Designing a minibinder against a Clostridium 2'-5' RNA ligase

Target sequence: MKYAIELYFDKETEEKILKLAKGIARERISEKYLEWKTRPHITIAIFNDIDIEKCDKLLKEIAKDTKSFPALLSSIGVFNNTRTVYLAPVVCGELIALHKNIHETFAFCDHSGWEYYTAGQWVPHCAVMLGSEDKESASVEATKYVIENYEVFPNSRYEEIGFVEVVMPVKEIKPHKLSISM

Starting binder sequence: QTIEERFGLDPENYERFGRLLNELAPHMNGPDLEEAFQRHYEKALALLGDEDLAEDARRYGEEYIEMLKILQQ

All structures and mutation effects described here are computed predictions rather than measurements.

1. Q: What happens when the starting binder takes Asp10 to Asn, Glu15 to Lys, Gly18 to Ala and Asn22 to Asp? A: The predicted effect is strongly negative, so the starting binder remains the parent sequence. The variant cannot be placed reliably on the target. Binder Glu15 forms a salt bridge with target Lys171 in the parent, so reversing its charge may introduce repulsion.

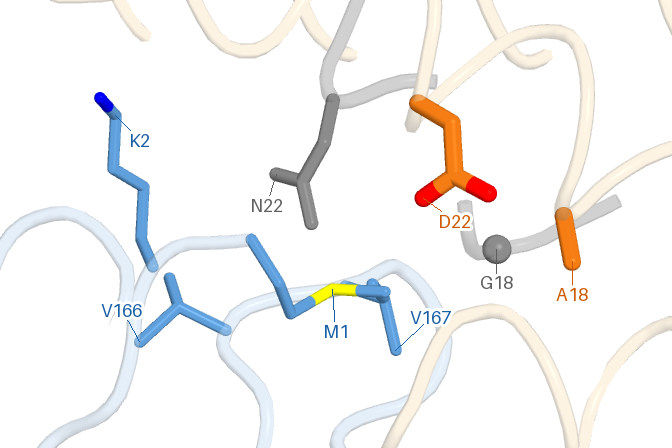
Asn22 to Asp and Gly18 to Ala, overlaid on the parent's pose, with old side chains gray, new ones orange, and target Met1, Lys2, Val166 and Val167 blue. Each close-up shows one of several predicted models, with close polar atoms joined by dashes; the text follows the consensus of the predictions, so the two can differ.

2. Q: How does the binder fare with Tyr14 to Arg, His40 to Phe and Leu53 to Lys? A: These mutations are predicted to stabilize the complex greatly, and all three enter the parent sequence. In helix 2, Arg14 trades the tyrosine's contacts with target Pro169 and Lys171 for a salt bridge to target Glu165. Positions 40 and 53 make no lasting target contact, so the charge pair is the likeliest explanation, although effects on the binder's fold remain possible.

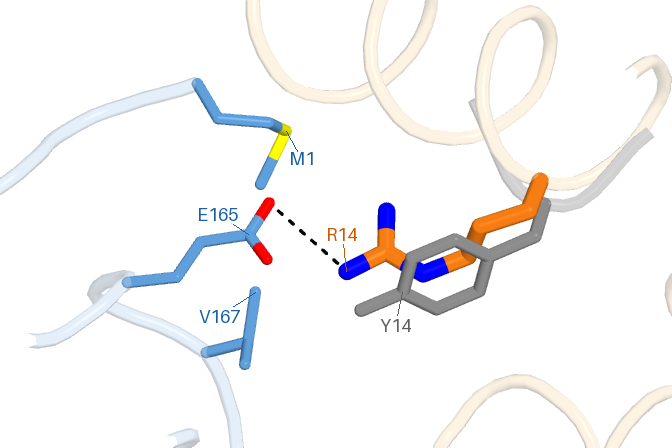
Tyr14 to Arg near target Met1, Glu165 and Val167, with the old binder overlaid on the new pose.

3. Q: What follows from Glu4 to Asp, Leu68 to Trp and Ile70 to Tyr? A: The set is predicted to destabilize the complex severely and is dropped. In helix 1, the shorter Asp4 loses a salt bridge to target Lys171. In helix 4, Trp68 gains no partners, while Tyr70 leaves target Lys32 and Ser132 for Leu130 and a hydrogen bond to Gly131. The larger rings may fit poorly.

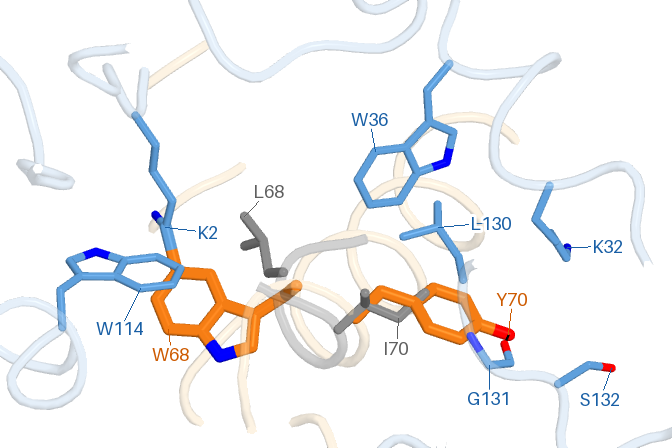
Ile70 to Tyr and Leu68 to Trp, with target Lys2, Trp36, Trp114 and Gly131.

4. Q: What do Arg14 to Phe, Met67 to Glu and Gln73 to Met do? A: Their predicted effect is strongly negative, and the parent stays. Phe14 cannot form the salt bridge to target Glu165. In helix 4, Glu67 gains polar bonds to target Lys32 and Trp36 but loses target Val166 and Val167, suggesting that a charge suits this hydrophobic patch poorly.

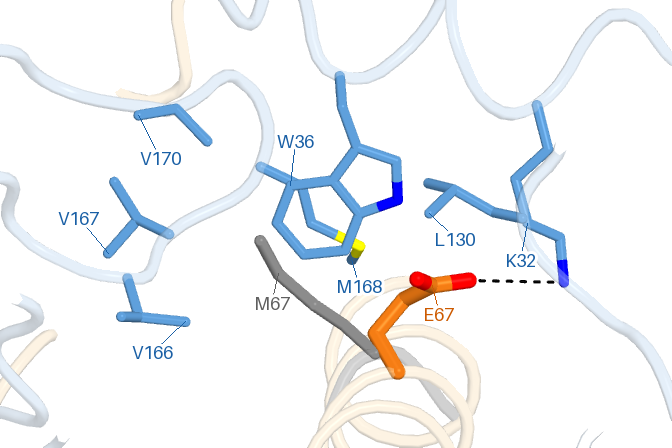
Met67 to Glu among target Lys32, Trp36, Val166, Val167 and Met168.

5. Q: What about Gln1 to Leu, Asn22 to Asp and Lys53 to Leu? A: The predicted effect is roughly neutral, and the parent is retained. Binder Asp22 hydrogen-bonds to the backbone of target Met1, as asparagine does. Binder position 1 only grazes the target, and position 53 has no lasting contact.

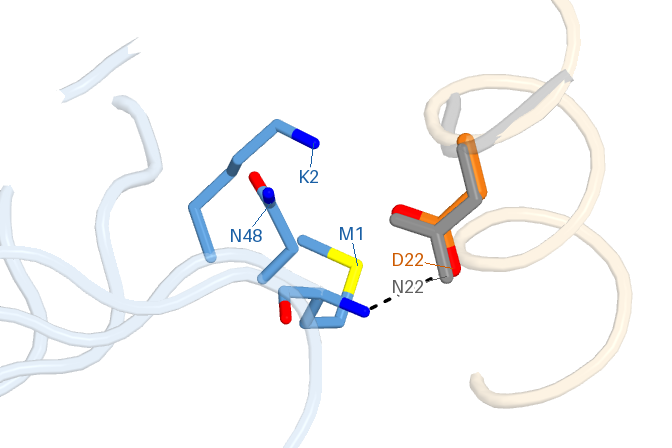
Asn22 to Asp beside target Met1, Lys2 and Asn48.

6. Q: How does the complex respond to Asn22 to Gln, Tyr64 to Gln, Ile70 to Lys and Leu71 to Tyr? A: This round is predicted to destabilize it greatly and is discarded. New hydrogen bonds join Gln64 to the target backbone and Tyr71 to target Glu6, but binder Gln72 loses its bond to target Gly113. The new bonds may not repay the cost of burying polar groups.

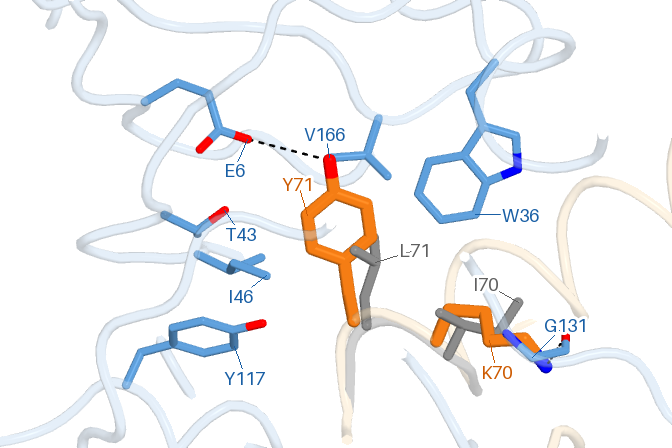
Leu71 to Tyr and Ile70 to Lys, with target Glu6, Trp36, Ile46 and Gly131.

7. Q: What comes of Leu21 to Phe, Glu63 to Arg, Leu68 to Met and Gln73 to Ala? A: A large negative effect is predicted, so none is kept. Arg63 gains a salt bridge to target Glu35, yet the binder's unchanged Met67 loses target Val166, Val167 and Met168. That lost hydrophobic packing plausibly outweighs the new charge pair.

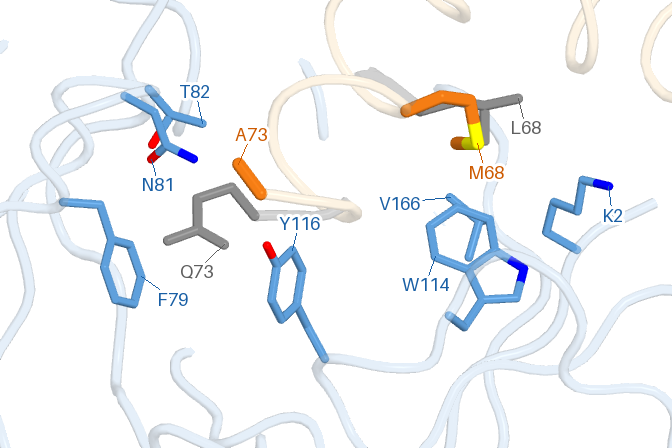
Gln73 to Ala and Leu68 to Met, with target Lys2, Phe79, Thr82 and Trp114.

8. Q: What is the effect of Leu21 to Gln, Tyr64 to Asp and Glu66 to Phe? A: They are predicted to destabilize the complex severely, leaving the parent in place. Gln21 loses contact with target Met1, and Phe66 rests against target Lys32 without the former salt bridge. Binder Met67 again loses the same three partners, so both packing and charge pairing probably suffer.

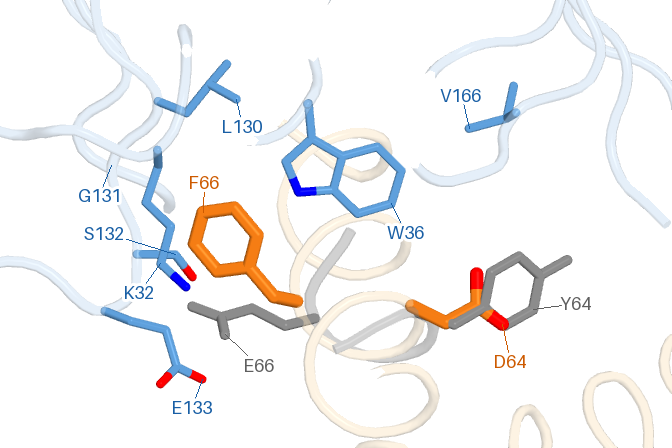
Glu66 to Phe and Tyr64 to Asp, with target Lys32, Trp36, Leu130 and Val166.

9. Q: Where do Glu4 to Ala, Tyr64 to Ser and Leu68 to Phe lead? A: The predicted effect is strongly negative, and they are dropped. Phe68 adds contact with target Val166, but Ala4 cannot pair with target Lys171, and Ser64 loses the tyrosine's light contacts. Binder Leu21 and Glu63 also lose packing, so the ring at 64 may support the surrounding interface.

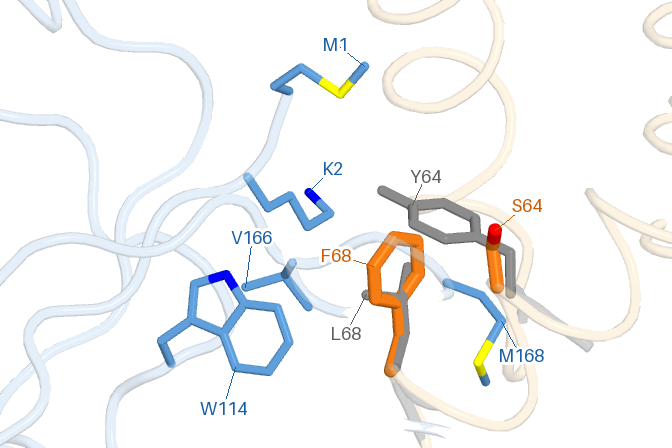
Leu68 to Phe and Tyr64 to Ser, with target Met1, Lys2, Trp114 and Val166.

10. Q: What results from Glu4 to His, Glu66 to Gln and Leu68 to Ala? A: Together they are predicted to destabilize the complex greatly, and the parent stands. The salt bridges to target Lys171 and Lys32 both disappear, and the small Ala68 no longer reaches target Trp114. New contacts between binder Tyr64 and target Lys2 apparently cannot compensate.

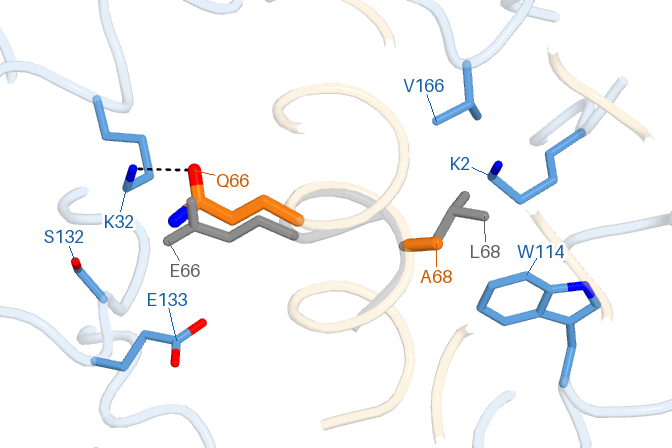
Leu68 to Ala and Glu66 to Gln, with target Lys2, Lys32, Trp114 and Glu133.

11. Q: How do Gln1 to Met, Phe37 to Tyr, Asp52 to Glu and Met67 to Phe fare? A: Predicted stability is about unchanged, so the parent remains. Phe67 keeps target Trp36, Val166 and Met168 while exchanging Val167 for Val170, suggesting that this patch accepts another large hydrophobic residue. The other mutated positions have little or no target contact.

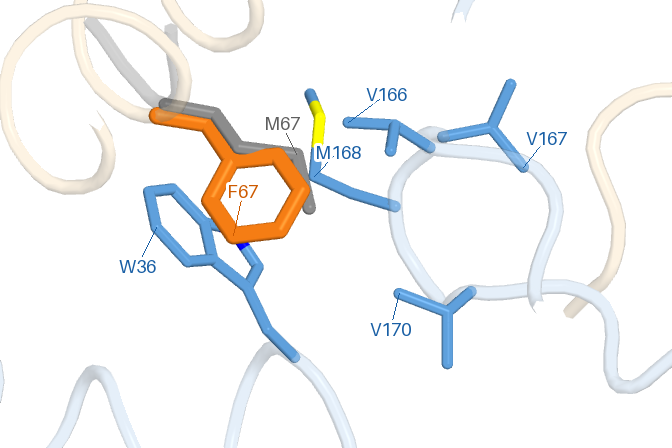
Met67 to Phe among target Trp36, Val166, Val167, Met168 and Val170.

12. Q: What happens with Tyr60 to Met, Ile70 to Ala and Gln73 to Leu? A: The predicted effect is strongly negative, and the variant is set aside. No reliable binding arrangement emerges, so only the parent offers clues. Methionine lacks the hydroxyl with which Tyr60 can bond to the backbone of target Met168, and alanine probably cannot reproduce Ile70's packing against target Lys32 and Trp36.

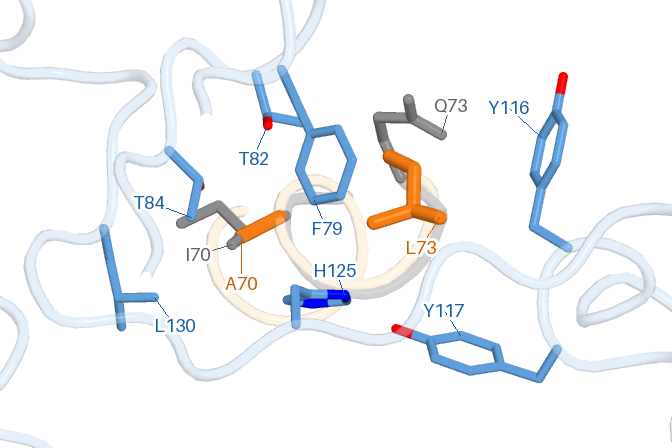
Gln73 to Leu and Ile70 to Ala, with target Phe79, Thr82, Tyr117 and Leu130.

13. Q: What follows from Gln1 to Met, Gly18 to Ala, Asn22 to Asp and Pro26 to Asp? A: This round is predicted to stabilize the complex, and all four mutations join the parent sequence. Ala18's added methyl group meets target Met1, as does binder Tyr64, while Gln73 gains a hydrogen bond to target Tyr117. Asp22 keeps its backbone bond despite lying near the like-charged target Asp49. Replacing glycine and proline may also steady helix 2. Ala18 and Asp22 both appear in round 1, showing how much an outcome can depend on accompanying changes.

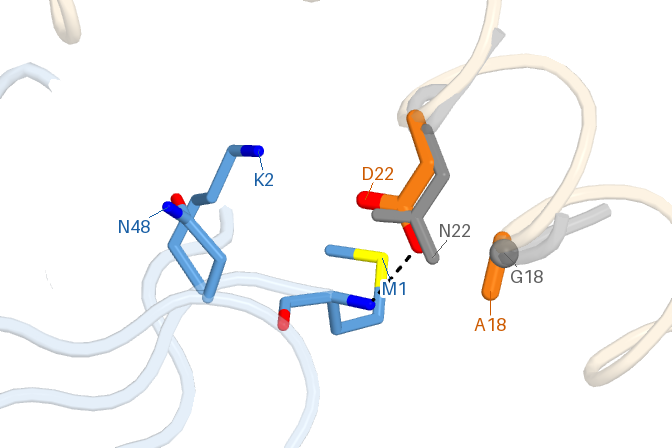
Asn22 to Asp and Gly18 to Ala beside target Met1, Lys2 and Asn48.

14. Q: What do Thr2 to Ile, Leu21 to Met, Glu63 to Asp and Leu68 to Lys do? A: Their predicted effect is negative, so they are not carried forward. Binder positions 18, 21 and 64 all lose their packing against target Met1. This may outweigh Lys68's new hydrogen bond to target Val166 and a regained salt bridge between binder Glu4 and target Lys171.

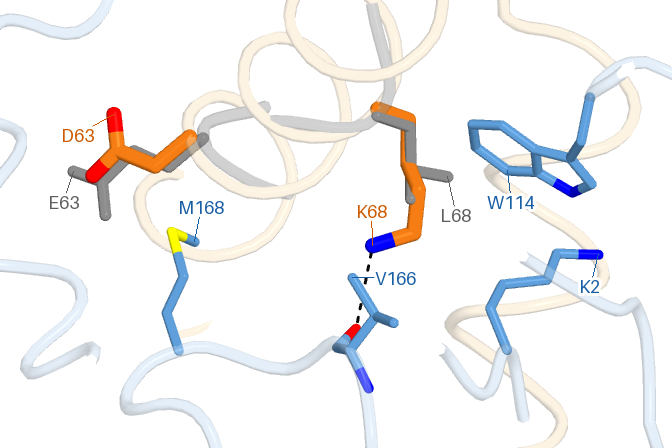
Leu68 to Lys and Glu63 to Asp, with target Lys2, Trp114, Val166 and Met168.

15. Q: What about Arg14 to Lys, Tyr60 to Gln, Tyr64 to Lys and Gln72 to Glu? A: The combination is predicted to destabilize the complex severely and is dropped. Lys14 keeps the positive charge but loses target Glu165, perhaps lacking arginine's reach. Gln60 loses target Met168, Lys64 exchanges target Met1 for a bond to the Val166 backbone, and Glu72 no longer bonds to target Gly113.

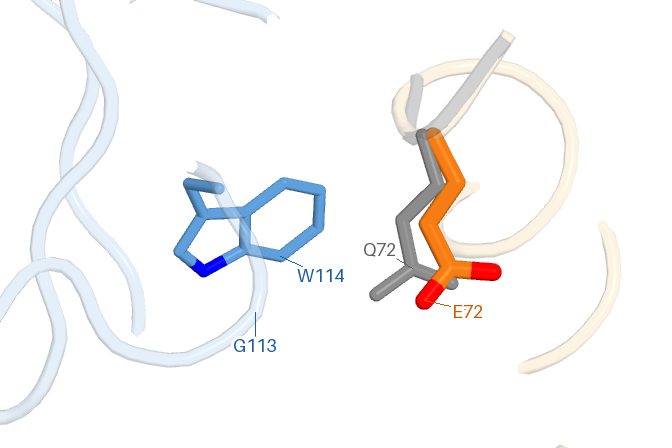
Gln72 to Glu beside target Gly113 and Trp114.

16. Q: What comes of Glu63 to Asp, Glu66 to Asp, Ile70 to Met and Gln73 to Val? A: The predicted effect is about neutral, and the parent stays. Asp63 still touches target Met168, Asp66 pairs with target Lys32, Met70 meets target Trp36, and Val73 lies against target Phe79. Preserving these contacts probably explains the tolerance.

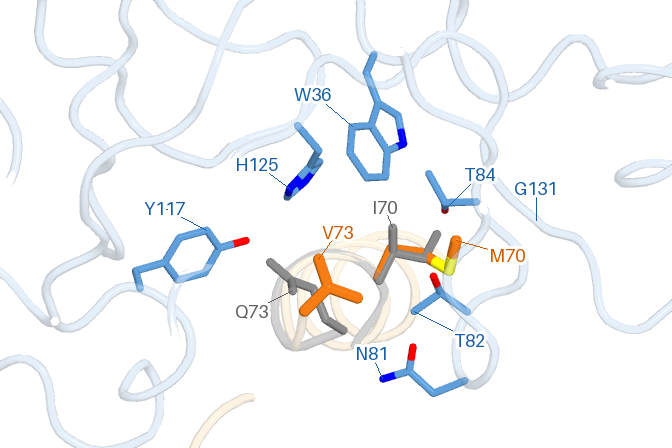
Gln73 to Val and Ile70 to Met, with target Trp36, Asn81, Thr82 and Tyr117.

The best design comes from round 13 and includes the mutations of round 2. Its complex is predicted to be far more stable than the starting one.

Final binder sequence: MTIEERFGLDPENRERFARLLDELADHMNGPDLEEAFQRFYEKALALLGDEDKAEDARRYGEEYIEMLKILQQ

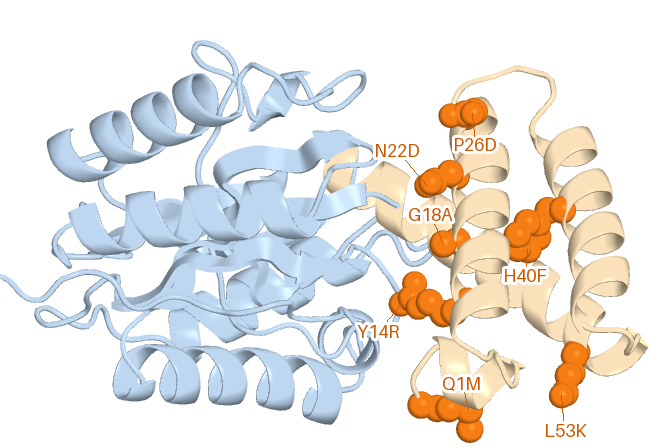
The whole final complex, with the target pale blue, the binder pale orange, and side chains that differ from the start as orange spheres.

The predictions favor an interface carried by binder helices 2 and 4, although no round isolates a single mutation. On helix 2, they favor arginine at 14 to pair with target Glu165, and nonpolar Ala18 and Leu21 against target Met1. On helix 4, they favor tyrosines at 60 and 64, an acid at 66 facing target Lys32, and hydrophobic residues against target Trp36: Met or Phe at 67, and Ile or Met at 70. Leucines at 68 and 71 suit target Trp114, while Gln72 bonds to the backbone of target Gly113.

The changes to avoid, by these predictions, are a charge at binder position 67 or 70, replacement of those tyrosines or leucines, and loss of the salt bridges at 14 and 66. Extra polar bonds do not appear to make up for lost hydrophobic packing.